Engineer: The starting design is a 120-residue nanobody, and the target is pyridoxamine 5'-phosphate oxidase from Actinomycetes, possibly just one domain of it.

The target sequence is: MSVKVDLDRLSGTLADFTFAYLVTVGDDFRAHTVAVSPVLSGGTFDVGPVGNGTRRNTSAHPDVTLVWPPHDPGGHSLIVDGRGRVDGDAVTVTPVGAVLHRPAPT

The nanobody sequence is: QVQLQESGGGLVQPGGSLRLSCAASGSDFSTLVAGWYRQTPGNQRELVATINDRGGTNYADSLKGRFTISRENAENTVYLQMNSLKPEDTAIYYCKYYVTDDDGTLTEYWGQGTQVTVSS

Backbone model:
């Protein structure tokens, strides 16, 4: 179940989360997932330094996703789709859309 | 590979304070998130507080204002300052670290637990 989040309310929503996964896609169409602590400033996420594989994927395929997992079991994940840019050894992500997602009950 | 050393627990009267610490040691790791959980007999571990490598914090709603998580800038040590302690805060407190390698692979480590007992 997903609920759209307006981008201008991201900072308030982020207060409930502590870390994220950055998901990038390589030329082999494989998702590459790494744990990060993104900081939102001026409407853009500073993801910080990431490995060579993630930087290469981001440069080649800048449509990326950030996923904040739920704090508690059964809670919501925050999912932000965005455009990634490599700056040195770091990545920044400009959000284009965001949702809160809760998995189906098991 | 990473070892956690918890300290600072013990017996305290209601209204008192304790400061827990958890130091991480080992080679070639970076801490992404560290925090504290607590557990009473017959219950699941519950979140107390977390802090990430950018200083962002999260607290269980019922504990806001009484507990403060912090970390030492240069060391892999996190602290939990517990004020205005109540008998219901009696539990085993566990520290937990999420650590990353150079590629961002996440590994979870738990401390051994430290007992906090609040009674008159």
């Amino acid at each position: 179940m997903s609920v759209k989040v307006d981008l201008d309310r991201l900072s308030g929503t982020l207060a409930d989360f502590t870390f994220a996964y950055l998901v990038t896609v390589g030329d082999d169409f494989r998702a590459h997932t790494v744990a990060v602590s993104p900081v939102l400033s001026g409407g853009t996420f500073d993801v910080g330094p990431v490995g060579n594989g993630t930087r290469r994927n981001t440069s080649a395929h800048p449509d990326v996703t950030l996923v904040w997992p739920p704090h508690d079991p059964g809670g919501h994940s925050l999912i932000v789709d965005g455009r990634g840019r490599v700056d040195g050894d770091a990545v920044t992500v400009t959000p284009v859309g965001a949702v809160l997602h809760r998995p189906a009950p098991t | 590979q990473v070892q956690l050393q918890e300290s600072g627990g013990g017996l305290v009267q209601p209204g008192g304070s304790l400061r827990l610490s958890c130091a991480a040691s080992g080679s070639d790791f970076s801490t992404l998130v560290a925090g504290w959980y607590r557990q009473t007999p017959g219950n699941q571990r519950e979140l107390v507080a977390t802090i990430n490598d950018r200083g962002g914090t999260n607290y269980a709603d019922s504990l806001k204002g009484r507990f403060t998580i912090s970390r030492e800038n240069a060391e892999n040590t996190v602290y939990l300052q517990m004020n205005s302690l109540k008998p219901e805060d009696t539990a085993i407190y566990y520290c937990k670290y999420y650590v990353t390698d150079d590629d961002g692979t996440l590994t979870e480590y738990w401390g051994q637990g430290t007992q906090v007992t609040v009674s008159s």

How does the nanobody sit on the target?

Analyst: It has no reliable placement, so its contacts are unknown. Every structure and binding effect here comes from computation, not experiment. Numbering runs sequentially along each chain rather than by an antibody scheme, and each variant is compared with the baseline, the best design so far.

Engineer: Take L106F, in the binder's CDR3. How should that variant rank against the baseline?

Analyst: Below it in predicted binding. Phenylalanine is larger and more rigid than leucine, but neither version is placed well enough for contacts to explain the loss. Leu106 stays.

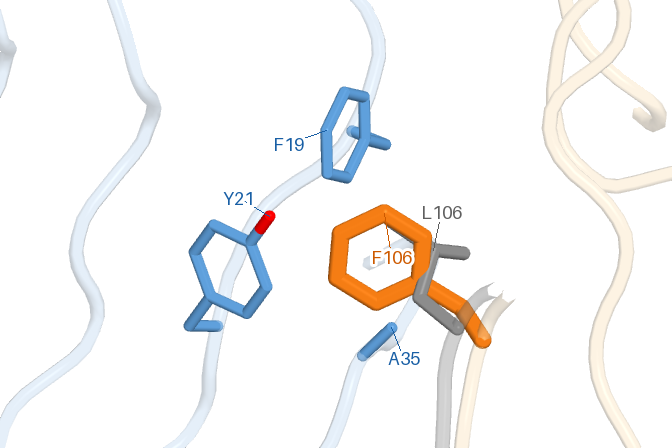
L106F is shown with the old side chain gray, the new one orange, and target residues Phe19, Tyr21 and Ala35 blue. Throughout, dashed lines are the polar contacts of just the one model drawn; only those that persist from model to model count as bonds in the text.

Engineer: What does V33I, in CDR1, do to binding?

Analyst: It weakens predicted binding. Isoleucine adds one carbon to a branched side chain, and with the placement still uncertain, I can't say what that carbon meets. The replacement is dropped.

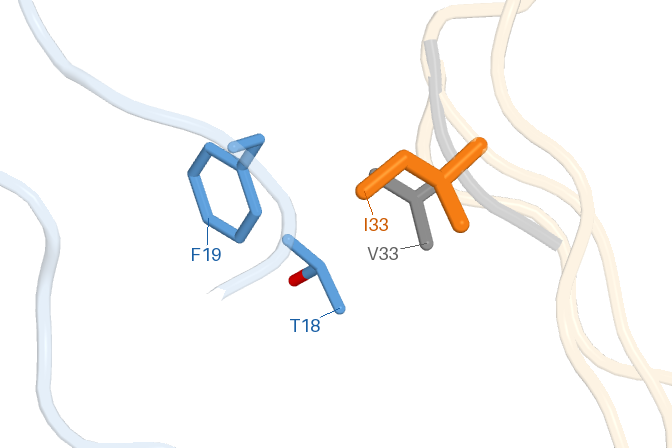
V33I is shown with target residues Thr18 and Phe19.

Engineer: L32N/G104Y puts a polar amide in CDR1 and an aromatic ring in CDR3. Would it hurt the binder's grip?

Analyst: Yes, it is expected to weaken binding. No dependable pose emerges, and the two effects can't be separated. Neither replacement is kept.

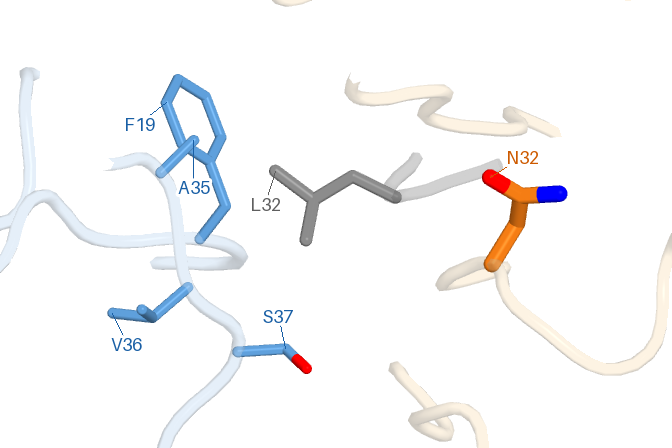
L32N is shown with target residues Phe19, Ala35, Val36 and Ser37.

Engineer: Which direction does binding move with N52Y, in CDR2?

Analyst: Downward, in the prediction. A small amide becomes a bulky phenol, but there are again no trustworthy contacts to interpret. Asn52 stays.

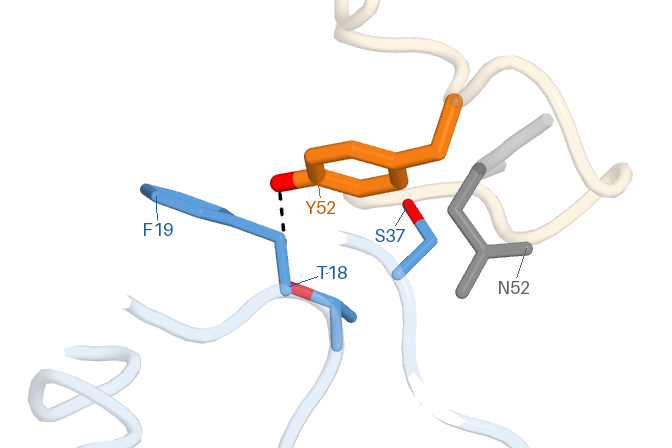
N52Y is shown with target residues Thr18, Phe19 and Ser37.

Engineer: L32F/L106M swaps two leucines for other hydrophobic residues. Where does it rank?

Analyst: Below the baseline in computed binding, with the pose unresolved. Keeping both positions hydrophobic is apparently not enough, though either replacement could be responsible. The starting design remains the baseline.

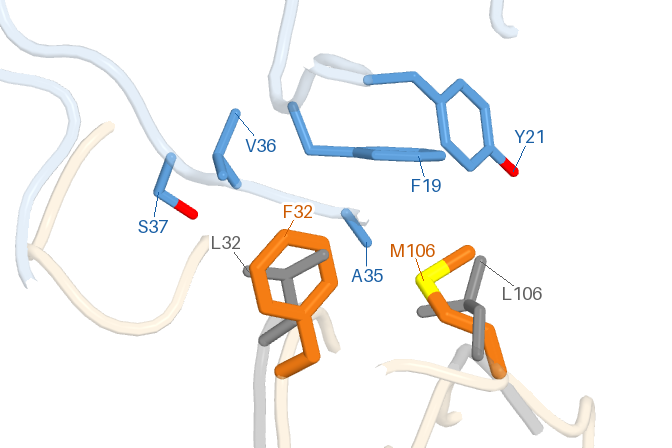
L32F/L106M is shown with target residues Phe19, Tyr21, Ala35, Val36 and Ser37.

Engineer: T31V exchanges a hydroxyl for a methyl group in CDR1. What does that do to binding?

Analyst: It strengthens predicted binding and becomes the baseline. The nanobody now has a credible pose, yet its Val31 makes no lasting contact with the target. The benefit may be indirect, perhaps through the shape of the loop.

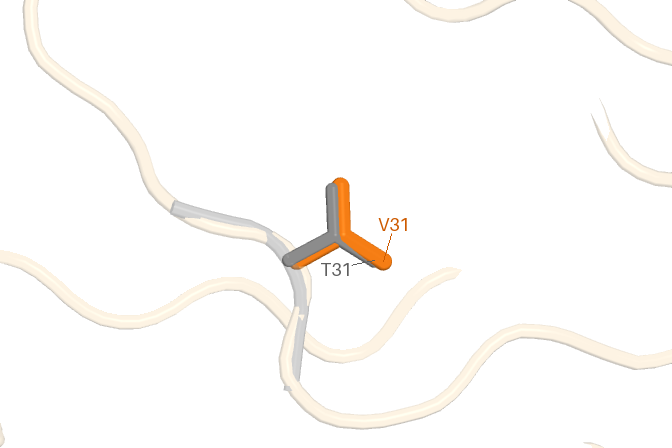
T31V is shown, with no target residue near enough to draw.

Engineer: In that pose, the binder's Leu32 rests against target Phe19, Ala35 and Val36. Would L32M hurt the grip?

Analyst: Yes, predicted binding is far weaker, and the pose becomes uncertain. Methionine is also hydrophobic, but longer and more flexible, so this patch probably prefers leucine's compact, branched shape. Leu32 stays.

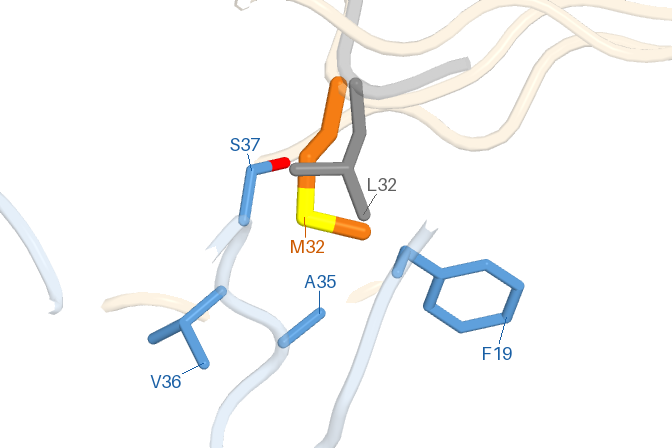
L32M is shown with target residues Phe19, Ala35, Val36 and Ser37.

Engineer: L32T/G104E changes that same leucine along with binder Gly104, whose backbone hydrogen-bonds to the backbone of target Ala35. Which way does binding move?

Analyst: Sharply downward in the prediction, with no reliable placement. Threonine may cover the hydrophobic patch poorly, and glutamate may disturb the close backbone pairing. Their shares of the loss are unknown, and both are dropped.

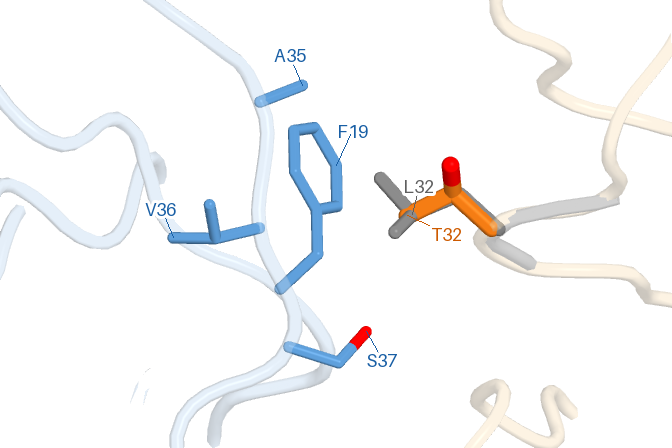
L32T is shown with the variant laid onto the earlier design's pose, beside target residues Phe19, Ala35, Val36 and Ser37.

Engineer: In CDR2, Asp53 hydrogen-bonds to target Ser37, while Gly56 has no consistent partner. How does D53N/G56K rank?

Analyst: Above the baseline in predicted binding, so both replacements carry forward. Asn53 keeps the bond to Ser37. Lys56 hydrogen-bonds to the backbone of target Leu14 and Phe17 and lies against Ala15. Elsewhere, binder Arg54 gains a bond to the backbone of target Ser37, and binder Val33 loses its packing against target Thr18.

Lysine plausibly suits this spot because a target helix ends there, and helix ends often leave carbonyls free to accept hydrogen bonds. Removing aspartate's charge could also help, so this variant alone credits neither replacement.

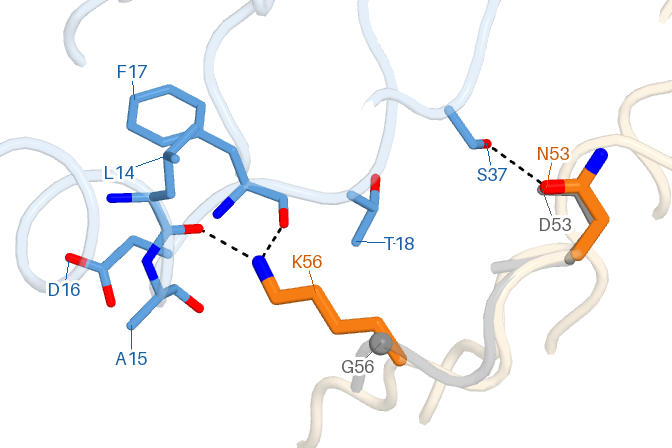
D53N/G56K is shown with target residues Leu14, Ala15, Asp16, Phe17, Thr18 and Ser37.

Engineer: In CDR3, Gly104 pairs with the backbone of target Ala35, and Leu106 sits against target Phe19, Tyr21 and Ala35. What does G104L/L106F do?

Analyst: It greatly weakens modelled binding and leaves the pose in doubt. Added bulk may keep the loop from lying along the target strand. L106F is also unfavorable alone in the starting design, but the contribution of G104L is unknown. Neither is kept.

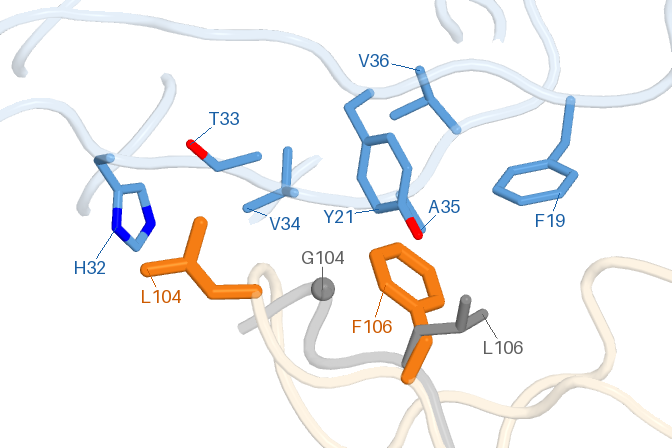
G104L/L106F is shown laid onto the earlier design's pose, with target residues Phe19, Tyr21, His32, Thr33, Val34, Ala35 and Val36.

Engineer: Binder Asn52 hydrogen-bonds to the backbone of target Thr18. Would N52K hurt the grip?

Analyst: Yes, the predicted loss is large, and the nanobody can no longer be placed with confidence. Since tyrosine also fares poorly here, the site probably needs a short side chain that meets the backbone at close range. Asn52 stays.

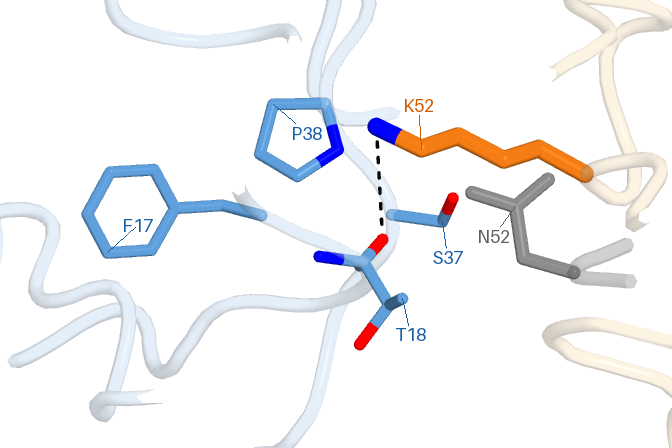
N52K is shown with target residues Phe17, Thr18, Ser37 and Pro38.

Engineer: Binder Asn53 hydrogen-bonds to target Ser37. Which direction does binding move with N53T?

Analyst: Steeply downward, as computed, and the pose is unresolved. Threonine can form hydrogen bonds, but it branches near the backbone and may lack the reach that aspartate and asparagine share. Asn53 stays.

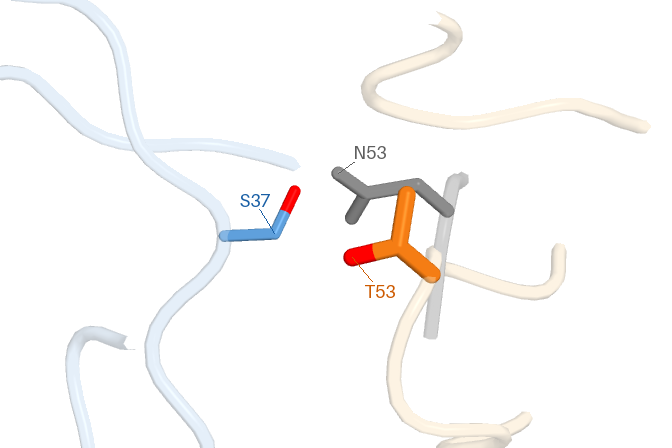
N53T is shown with target residue Ser37.

Engineer: Thr105, in CDR3, has no stable contact with the target. Where does T105R rank?

Analyst: Above the baseline in predicted binding, and it carries forward. Arg105 finds no stable partner either, so contacts don't explain the gain. Longer-range attraction to the target's acidic residues is only a possibility.

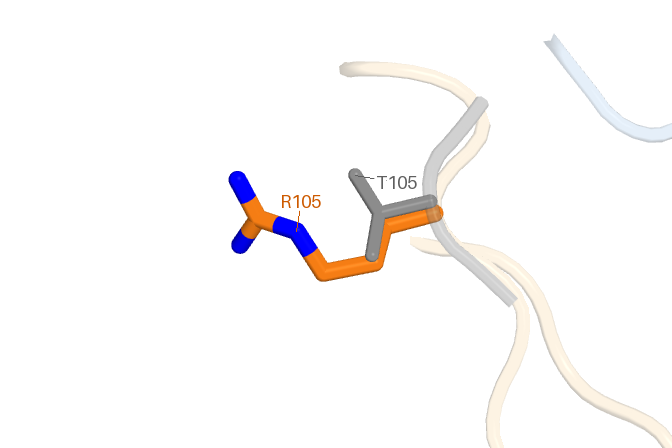
T105R is shown, with no target residue near enough to draw.

Engineer: In this baseline, binder Val33 lies against both Thr18 and Phe19 of the target. What does V33A do to binding?

Analyst: It greatly strengthens predicted binding and becomes the baseline. Ala33 only grazes Thr18, but binder Thr50 now hydrogen-bonds to that residue and packs against both it and target His71. The smaller side chain probably lets the neighboring surface settle closer. That fits the loss with the larger isoleucine, and it suggests that a residue can touch the target while obstructing a better fit.

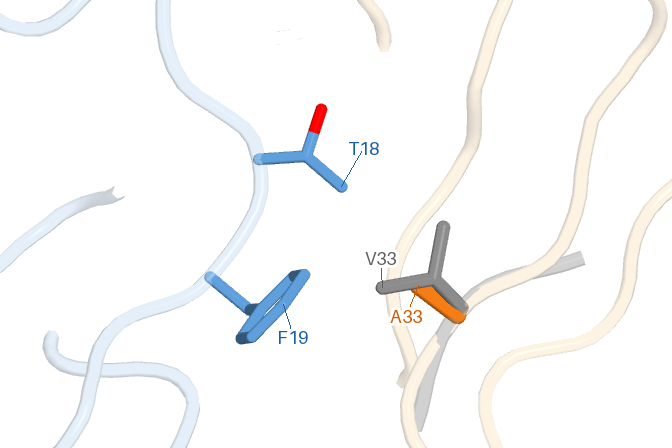
V33A is shown with target residues Thr18 and Phe19.

Engineer: Binder Lys56 bonds to the backbone of target Leu14 and Phe17. Would K56V hurt the grip?

Analyst: Yes, it is expected to weaken binding. Val56 makes no persistent contact, and a new bond from binder Asn58 to the backbone of target Ala15 apparently doesn't compensate. Valine has neither lysine's length nor its amino group, which likely explains the loss. Lys56 stays.

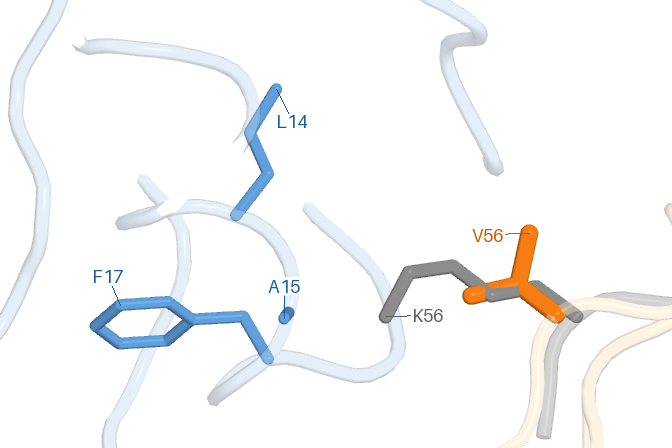
K56V is shown with target residues Leu14, Ala15 and Phe17.

Engineer: N53T/K56Y replaces that lysine together with the asparagine bonded to target Ser37. Which way does binding move?

Analyst: Far downward, in the prediction. Thr53 only brushes Ser37, and Tyr56 makes glancing contact with target Leu14, Phe17, Pro38 and Leu40. Binder Arg54 loses its bond to the backbone of target Asp46, and binder Leu106 comes off target Tyr21. There is new packing of binder Leu32 against target Ser37 and of binder Asn58 against target His71, but it seems a poor exchange for the hydrogen bonds. Both replacements are dropped.

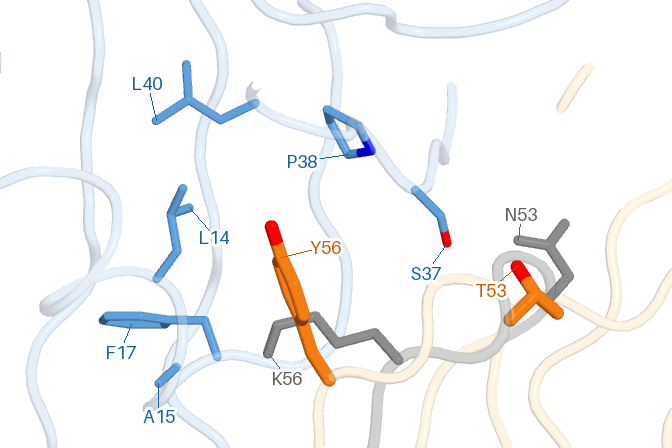
N53T/K56Y is shown with target residues Leu14, Ala15, Phe17, Ser37, Pro38 and Leu40.

Engineer: Which design is best overall?

Analyst: The one carrying T31V/V33A/D53N/G56K/T105R. Its predicted binding is far better than the starting design's, and its interface is modelled with confidence.

Its sequence is: QVQLQESGGGLVQPGGSLRLSCAASGSDFSVLAAGWYRQTPGNQRELVATINNRGKTNYADSLKGRFTISRENAENTVYLQMNSLKPEDTAIYYCKYYVTDDDGRLTEYWGQGTQVTVSS

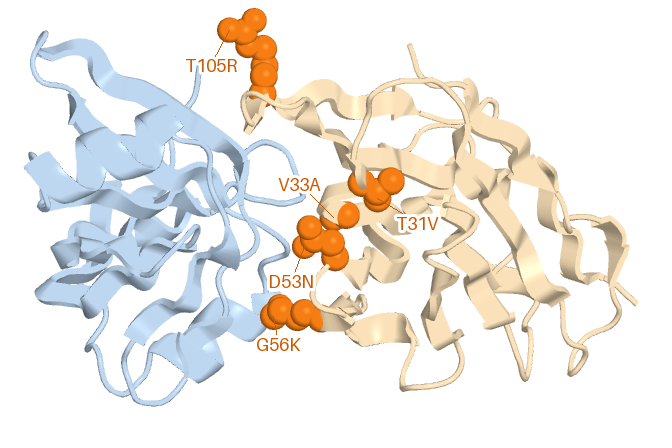
The whole final complex is shown with the target pale blue, the binder pale orange, and the side chains that differ from the start as orange spheres.

Engineer: What does this target want from a binder?

Analyst: The predictions favor a closely fitted hydrophobic patch beside a network of hydrogen bonds. The patch centers on target Phe19, which meets binder Leu32, Tyr98 and Leu106. Both leucines also cover target Ala35, whose backbone pairs with binder Gly104. Glycine looks safest there, although its replacements only appear alongside other changes.

CDR2 supplies most of the polar network. Short polar side chains suit the close contacts: binder Thr50 and Asn52 bond to target Thr18, binder Asn53 to target Ser37, and binder Asn58 to target His71 and the Asp16 backbone. Long, positive side chains reach farther: binder Lys56 bonds to the target backbone at Leu14 and Phe17, while binder Arg54 forms a salt bridge with target Asp46, bonds to the backbone there and at Ser37, and rests against Val39. The framework's Tyr37 and Leu47 also engage target His71.

The predictions also favor a small residue at binder position 33, along with Val31 and Arg105, whose benefits have no direct contact to explain them. They argue against adding bulk at 33 or 52, reshaping the leucines at 32 and 106, shortening the reach at 53, or giving up lysine's backbone hydrogen bonds at 56.